Interviewer: How does a small protein grip a surface where arginines, a lysine and acidic side chains crowd around a few valines and aromatic rings? That is the problem at this site on a LytR/AlgR family response regulator transcription factor from Sphingobacterium thalpophilum.

The target sequence is: MIRIGTPEAARPFSSARQAGYPGRIFLEKGGRLIKVNVPEITYLRADRDYTWIYTTDSSAYLSNHGIGVLSQRLDPDKFMRVHRSYMVNLEHVQELYRDVRRFYLLVSGEIEIGVGKQYVPMVRELIF

The starting minibinder, 94 residues long, is: QSEEERREERLRVALRAQALIERLRRLRRRARRHNSPEHRRYARRFRRHIFALQYGIDDDDDDKPYDFDVEEMYEIFAETDRLIAKYEAFVAAQ

Designer: It has to pair charges while fitting against the nonpolar patches between them, and this binder approaches with its second and third helices and the loop that joins them. All structures and binding effects here come from computer predictions, with nothing measured. Each mutant is compared with the parent sequence, meaning the best binder so far.

Interviewer: What happens with His49 to Leu, in the binder's second helix?

Designer: It ranks far worse. His49 rests against target Val100, and with leucine the binder has no reliable placement. Leucine might seem a natural partner for valine, so the flat shape or polarity of histidine may matter here.

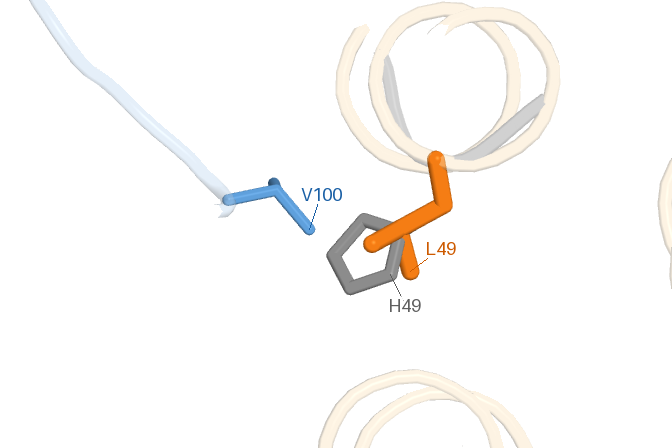
His49 to Leu, overlaid on the parent pose near target Val100, with the old side chain gray, the new one orange and the target blue. Throughout, dashed lines are the polar contacts of just the one model drawn; the text goes by what most predictions agree on, which may be fewer bonds.

Interviewer: And Phe51 to Tyr, on the same helix?

Designer: Predicted affinity decreases sharply. Phe51 nestles among target Arg102, Tyr104, Gly114 and Val115, whereas tyrosine keeps only Tyr104. Binder Asp67 also loses its backbone hydrogen bond with target Lys117. The added hydroxyl probably fits poorly in this snug patch.

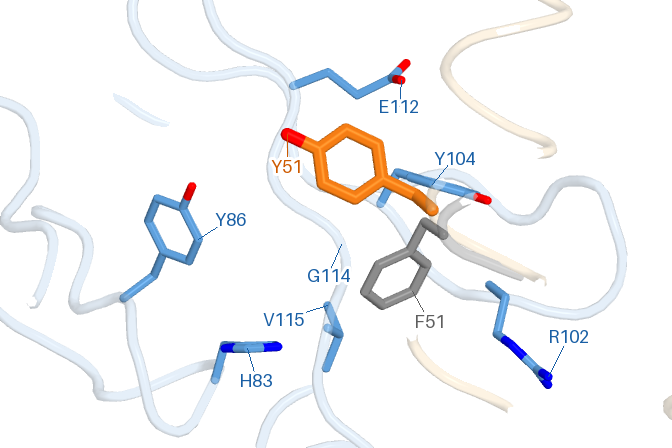
Phe51 to Tyr, with target residues including Arg102, Tyr104, Gly114 and Val115.

Interviewer: How does Glu72 to Gln, in the third helix, fare?

Designer: It is predicted to be very harmful. Glu72 lies against target Arg101 and forms a salt bridge with Arg102, while the mutant has no dependable docking. Glutamine is similar in size but neutral, which suggests that the charge matters.

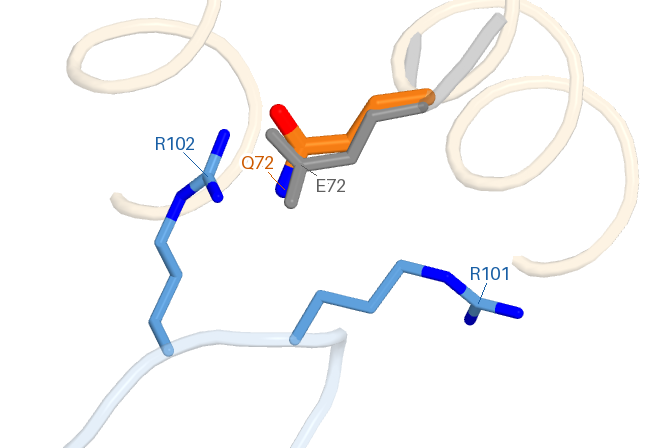
Glu72 to Gln, overlaid on the parent pose beside target Arg101 and Arg102.

Interviewer: What about Phe51 to Met?

Designer: That ranks worse. Of the ring's partners, methionine retains only target Tyr104. Nearby, binder Ala52 loses its backbone hydrogen bond with target Arg102, and binder Tyr55 trades target Arg102 and Lys117 for His83 and Gly114. A flexible nonpolar chain apparently cannot replace the ring.

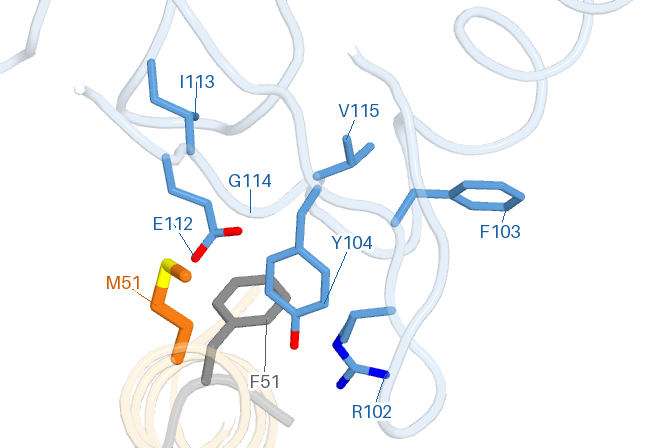
Phe51 to Met, with target residues including Arg102, Tyr104, Gly114 and Val115.

Interviewer: And Glu72 to Asp?

Designer: Predicted affinity increases, and this mutant becomes the parent sequence. Aspartate still lies against target Arg101 and now forms salt bridges with both Arg101 and Arg102. Binder Glu75 gives up its bridge to Arg101, and binder Asp67 its backbone hydrogen bond with target Lys117. The shorter acid seems to place its charge well enough to outweigh those losses.

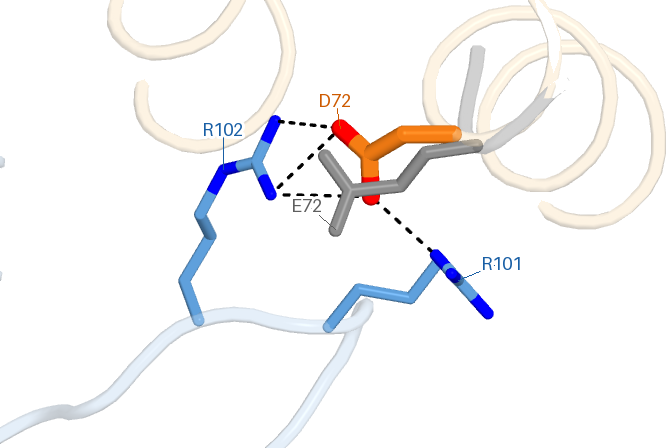
Glu72 to Asp, beside target Arg101 and Arg102.

Interviewer: Further along the third helix, what does Lys86 to Glu do?

Designer: It is predicted to impair binding severely. Lys86 has no consistent contact with the target, yet the mutant cannot be placed with confidence. The contacts do not explain this result.

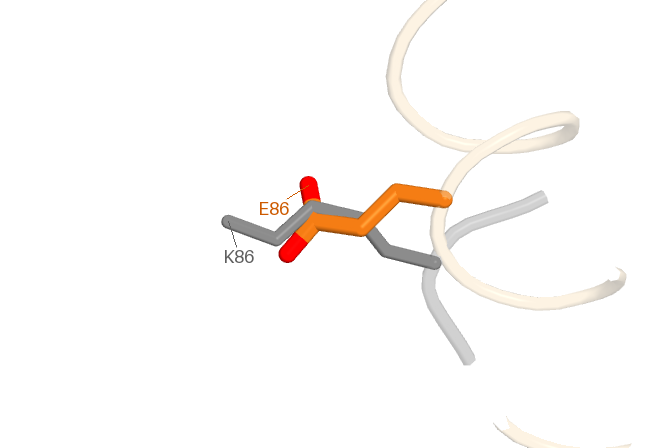
Lys86 to Glu, with no target residue near enough to draw.

Interviewer: How about Tyr55 to Asn, in the second helix?

Designer: This mutant ranks far worse. Tyr55 spreads across target Arg102, Gly116 and Lys117, and with asparagine no clear binding arrangement emerges. A small amide probably cannot cover the surface that the ring does.

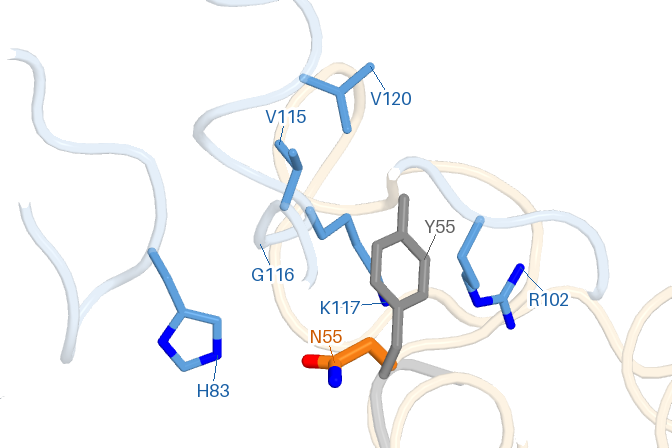
Tyr55 to Asn, overlaid on the parent pose near target Arg102, Gly116 and Lys117.

Interviewer: What of Glu8 to Ala, in the first helix?

Designer: It is predicted to be harmless, ranking about the same, and is not kept. Neither side chain steadily touches the target. Binder Glu79 gains a contact with target Val100, without evident benefit.

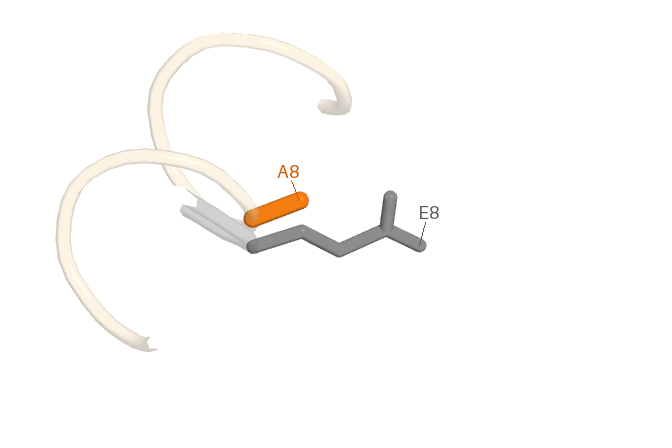
Glu8 to Ala, with no target residue close enough to show.

Interviewer: And Tyr55 to Arg?

Designer: Predicted affinity decreases greatly. Where tyrosine lies against target Arg102, Gly116 and Lys117, arginine leaves the binder's position uncertain. Repulsion from the basic neighbors may contribute, but the asparagine result points to loss of the ring as the shared cause.

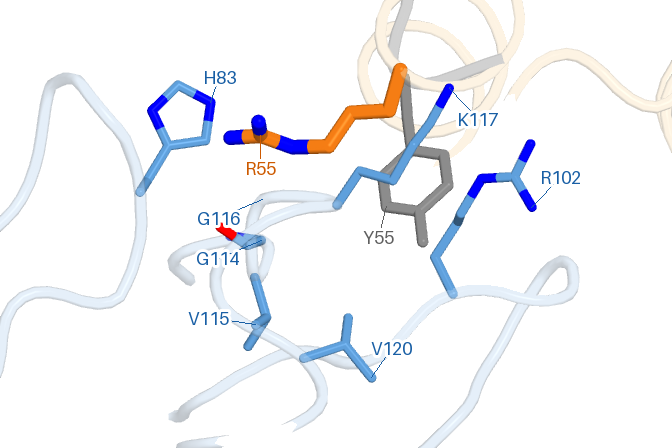
Tyr55 to Arg, overlaid on the parent pose near target Arg102, Gly116 and Lys117.

Interviewer: What does Arg48 to Asn do, in the second helix?

Designer: It is predicted to be very harmful. Arg48 forms salt bridges with target Asp99 and Glu112 and leans on Tyr104. Asparagine keeps the packing and backbone hydrogen bond with Tyr104, and hydrogen bonds to Asp99, but both bridges go. Binder Arg45 picks up a bridge to Asp99, while binder Tyr55 loses target Gly116. Arginine's reach and charge seem necessary to engage both acids.

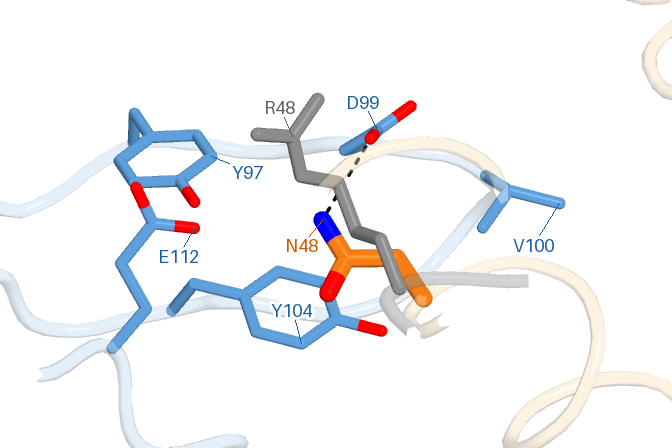
Arg48 to Asn, with target residues including Asp99, Tyr104 and Glu112.

Interviewer: In the binder's loop, what about Asp60 to Met?

Designer: It ranks far worse. Asp60 makes a salt bridge with target Arg84, which uncharged methionine cannot do, and the mutant lacks a trustworthy pose. That charge pair may anchor the loop.

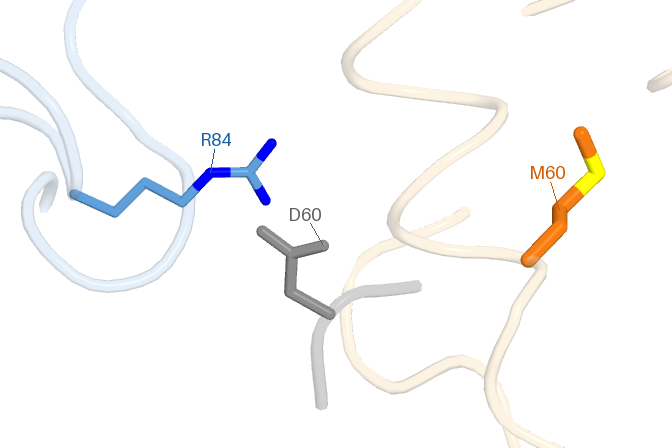
Asp60 to Met, overlaid on the parent pose beside target Arg84.

Interviewer: And Gln18 to Arg, in the first helix?

Designer: This mutation is predicted to improve binding, so it joins Asp72 in the parent sequence. Neither glutamine nor arginine makes a lasting target contact here, which leaves the gain unexplained by the interface.

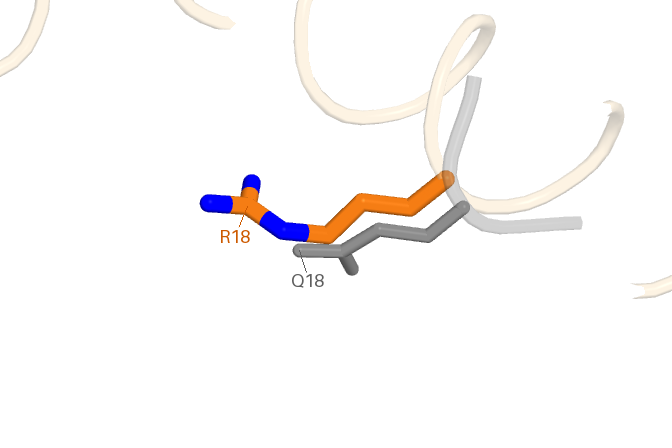
Gln18 to Arg, with no target residue near enough to draw.

Interviewer: How does Met73 to Glu, in the third helix, fare?

Designer: Predicted affinity decreases steeply. Met73 only grazes target Arg102, yet with glutamate the complex is poorly defined. So slight a contact explains little, though methionine might support the binder's own packing.

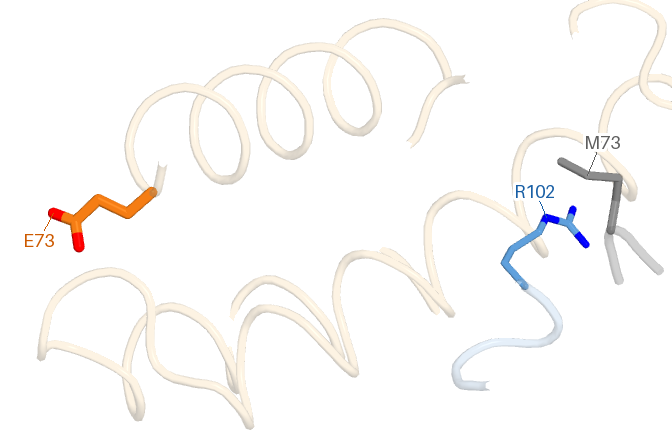
Met73 to Glu, overlaid on the parent pose near target Arg102.

Interviewer: What about Ala52 to Tyr, in the second helix?

Designer: It is predicted to impair binding badly. Ala52 sits against target Val100 and has a backbone hydrogen bond with Arg102, whereas the mutant finds no convincing fit. The chains probably approach too closely here to admit a ring.

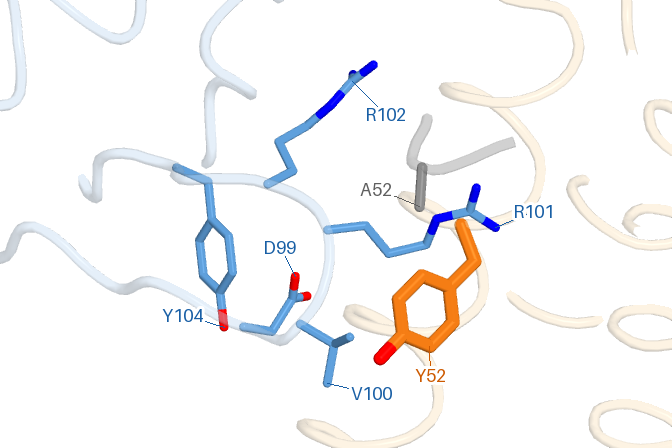
Ala52 to Tyr, with target residues including Val100, Arg101 and Arg102.

Interviewer: And Phe51 to Arg?

Designer: It ranks far worse. Arginine keeps target Tyr104 and forms salt bridges with Asp99 and Glu112, but abandons Arg102, Gly114 and Val115. The binder shifts: its Arg48 loses hold of target Tyr104, its Arg47 loses a hydrogen bond to the target's Glu112 backbone, and its Tyr55 gains target His83 and Gly114. New charge pairs apparently do not make up for the phenyl ring's fit.

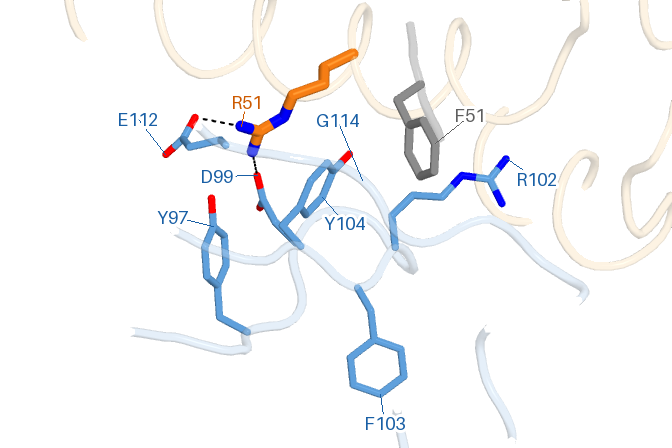
Phe51 to Arg, with target residues including Asp99, Tyr104 and Glu112.

Interviewer: What happens with Met73 to Trp?

Designer: That is predicted to be very harmful. Methionine's light touch on target Arg102 gives way to an uncertain pose. With both an acid and a bulky ring disfavored, this position may need a flexible nonpolar chain, although the contacts cannot establish that.

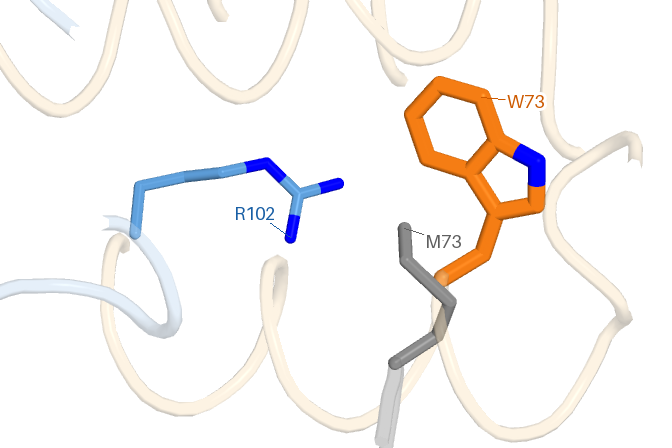
Met73 to Trp, near target Arg102.

Interviewer: How about Ala52 to Asp?

Designer: Predicted affinity decreases sharply. Alanine tucks against target Val100, but aspartate yields no reliable complex, despite the target arginines nearby. Taken with the tyrosine mutant, this suggests a space suited to a very small side chain.

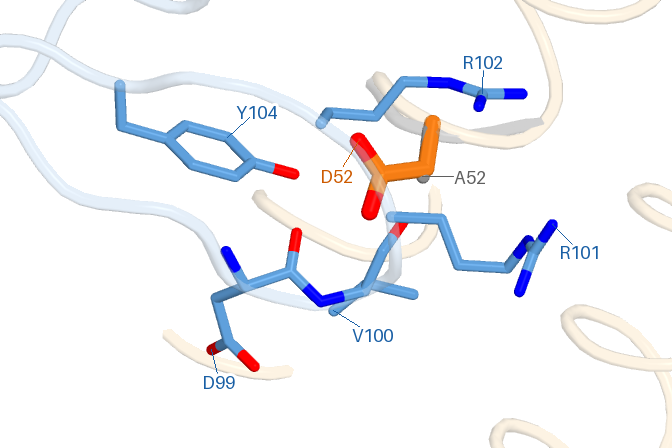
Ala52 to Asp, overlaid on the parent pose near target Asp99, Val100 and Arg102.

Interviewer: In the third helix, what does Glu79 to Tyr do?

Designer: It ranks about the same and is not carried forward. In the parent sequence, Glu79 touches target Val100 and sits near the like charge of Asp99. Tyrosine removes that pairing and contacts Val100 and Arg101, while binder Arg45 gains a salt bridge with Asp99. These changes look favorable but bring no clear predicted gain.

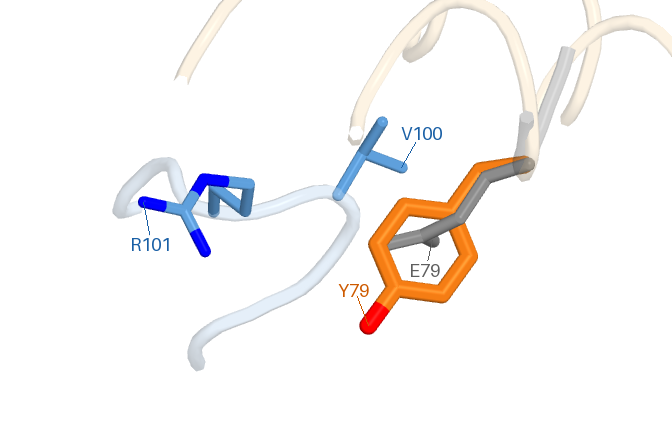
Glu79 to Tyr, beside target Val100 and Arg101.

Interviewer: And Glu79 to Phe?

Designer: It is predicted to be harmless but no more helpful, so the parent sequence stays. Like tyrosine, phenylalanine keeps the contact with target Val100 and adds Arg101. An acid and two aromatics rank alike, suggesting a tolerant position.

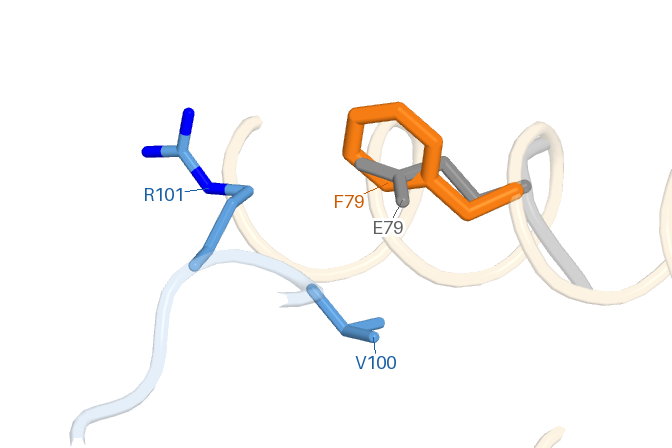
Glu79 to Phe, beside target Val100 and Arg101.

Interviewer: Which design ranks best overall?

Designer: The one carrying Glu72 to Asp and Gln18 to Arg. It ranks far better than the start, and its interface is predicted with confidence.

Its sequence is: QSEEERREERLRVALRARALIERLRRLRRRARRHNSPEHRRYARRFRRHIFALQYGIDDDDDDKPYDFDVEDMYEIFAETDRLIAKYEAFVAAQ

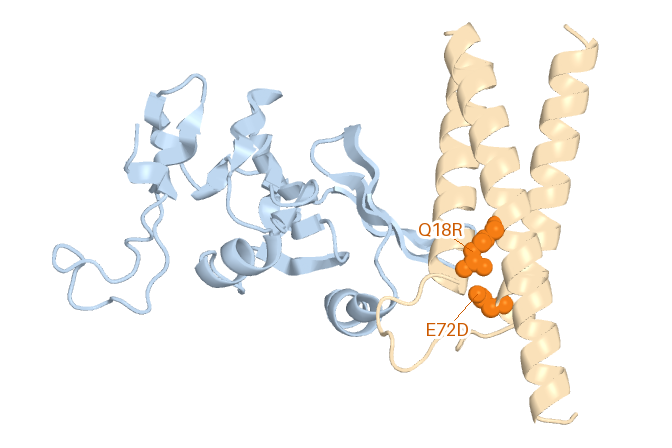
The whole final complex, with the target pale blue, the binder pale orange, and binder Arg18 and Asp72 as orange spheres.

Interviewer: What does this target want from a binder?

Designer: The predictions favor a closely fitted second helix. That means arginine at 48 to reach target Asp99 and Glu112, histidine at 49 and a small alanine at 52 against target Val100, phenylalanine at 51 between target Tyr104 and Val115, and tyrosine at 55 across target Arg102, Gly116 and Lys117.

Around that helix, they favor acids facing the target's arginines: binder Asp60 for Arg84, and aspartate over glutamate at 72 for Arg101 and Arg102. They also prefer binder Arg18, Met73 and Lys86, for reasons the contacts leave open, while positions 8 and 79 tolerate the replacements tried.

They argue against neutralizing those acids, shortening Arg48, enlarging Ala52 or replacing the rings at 49, 51 and 55, even when the replacement offers new salt bridges.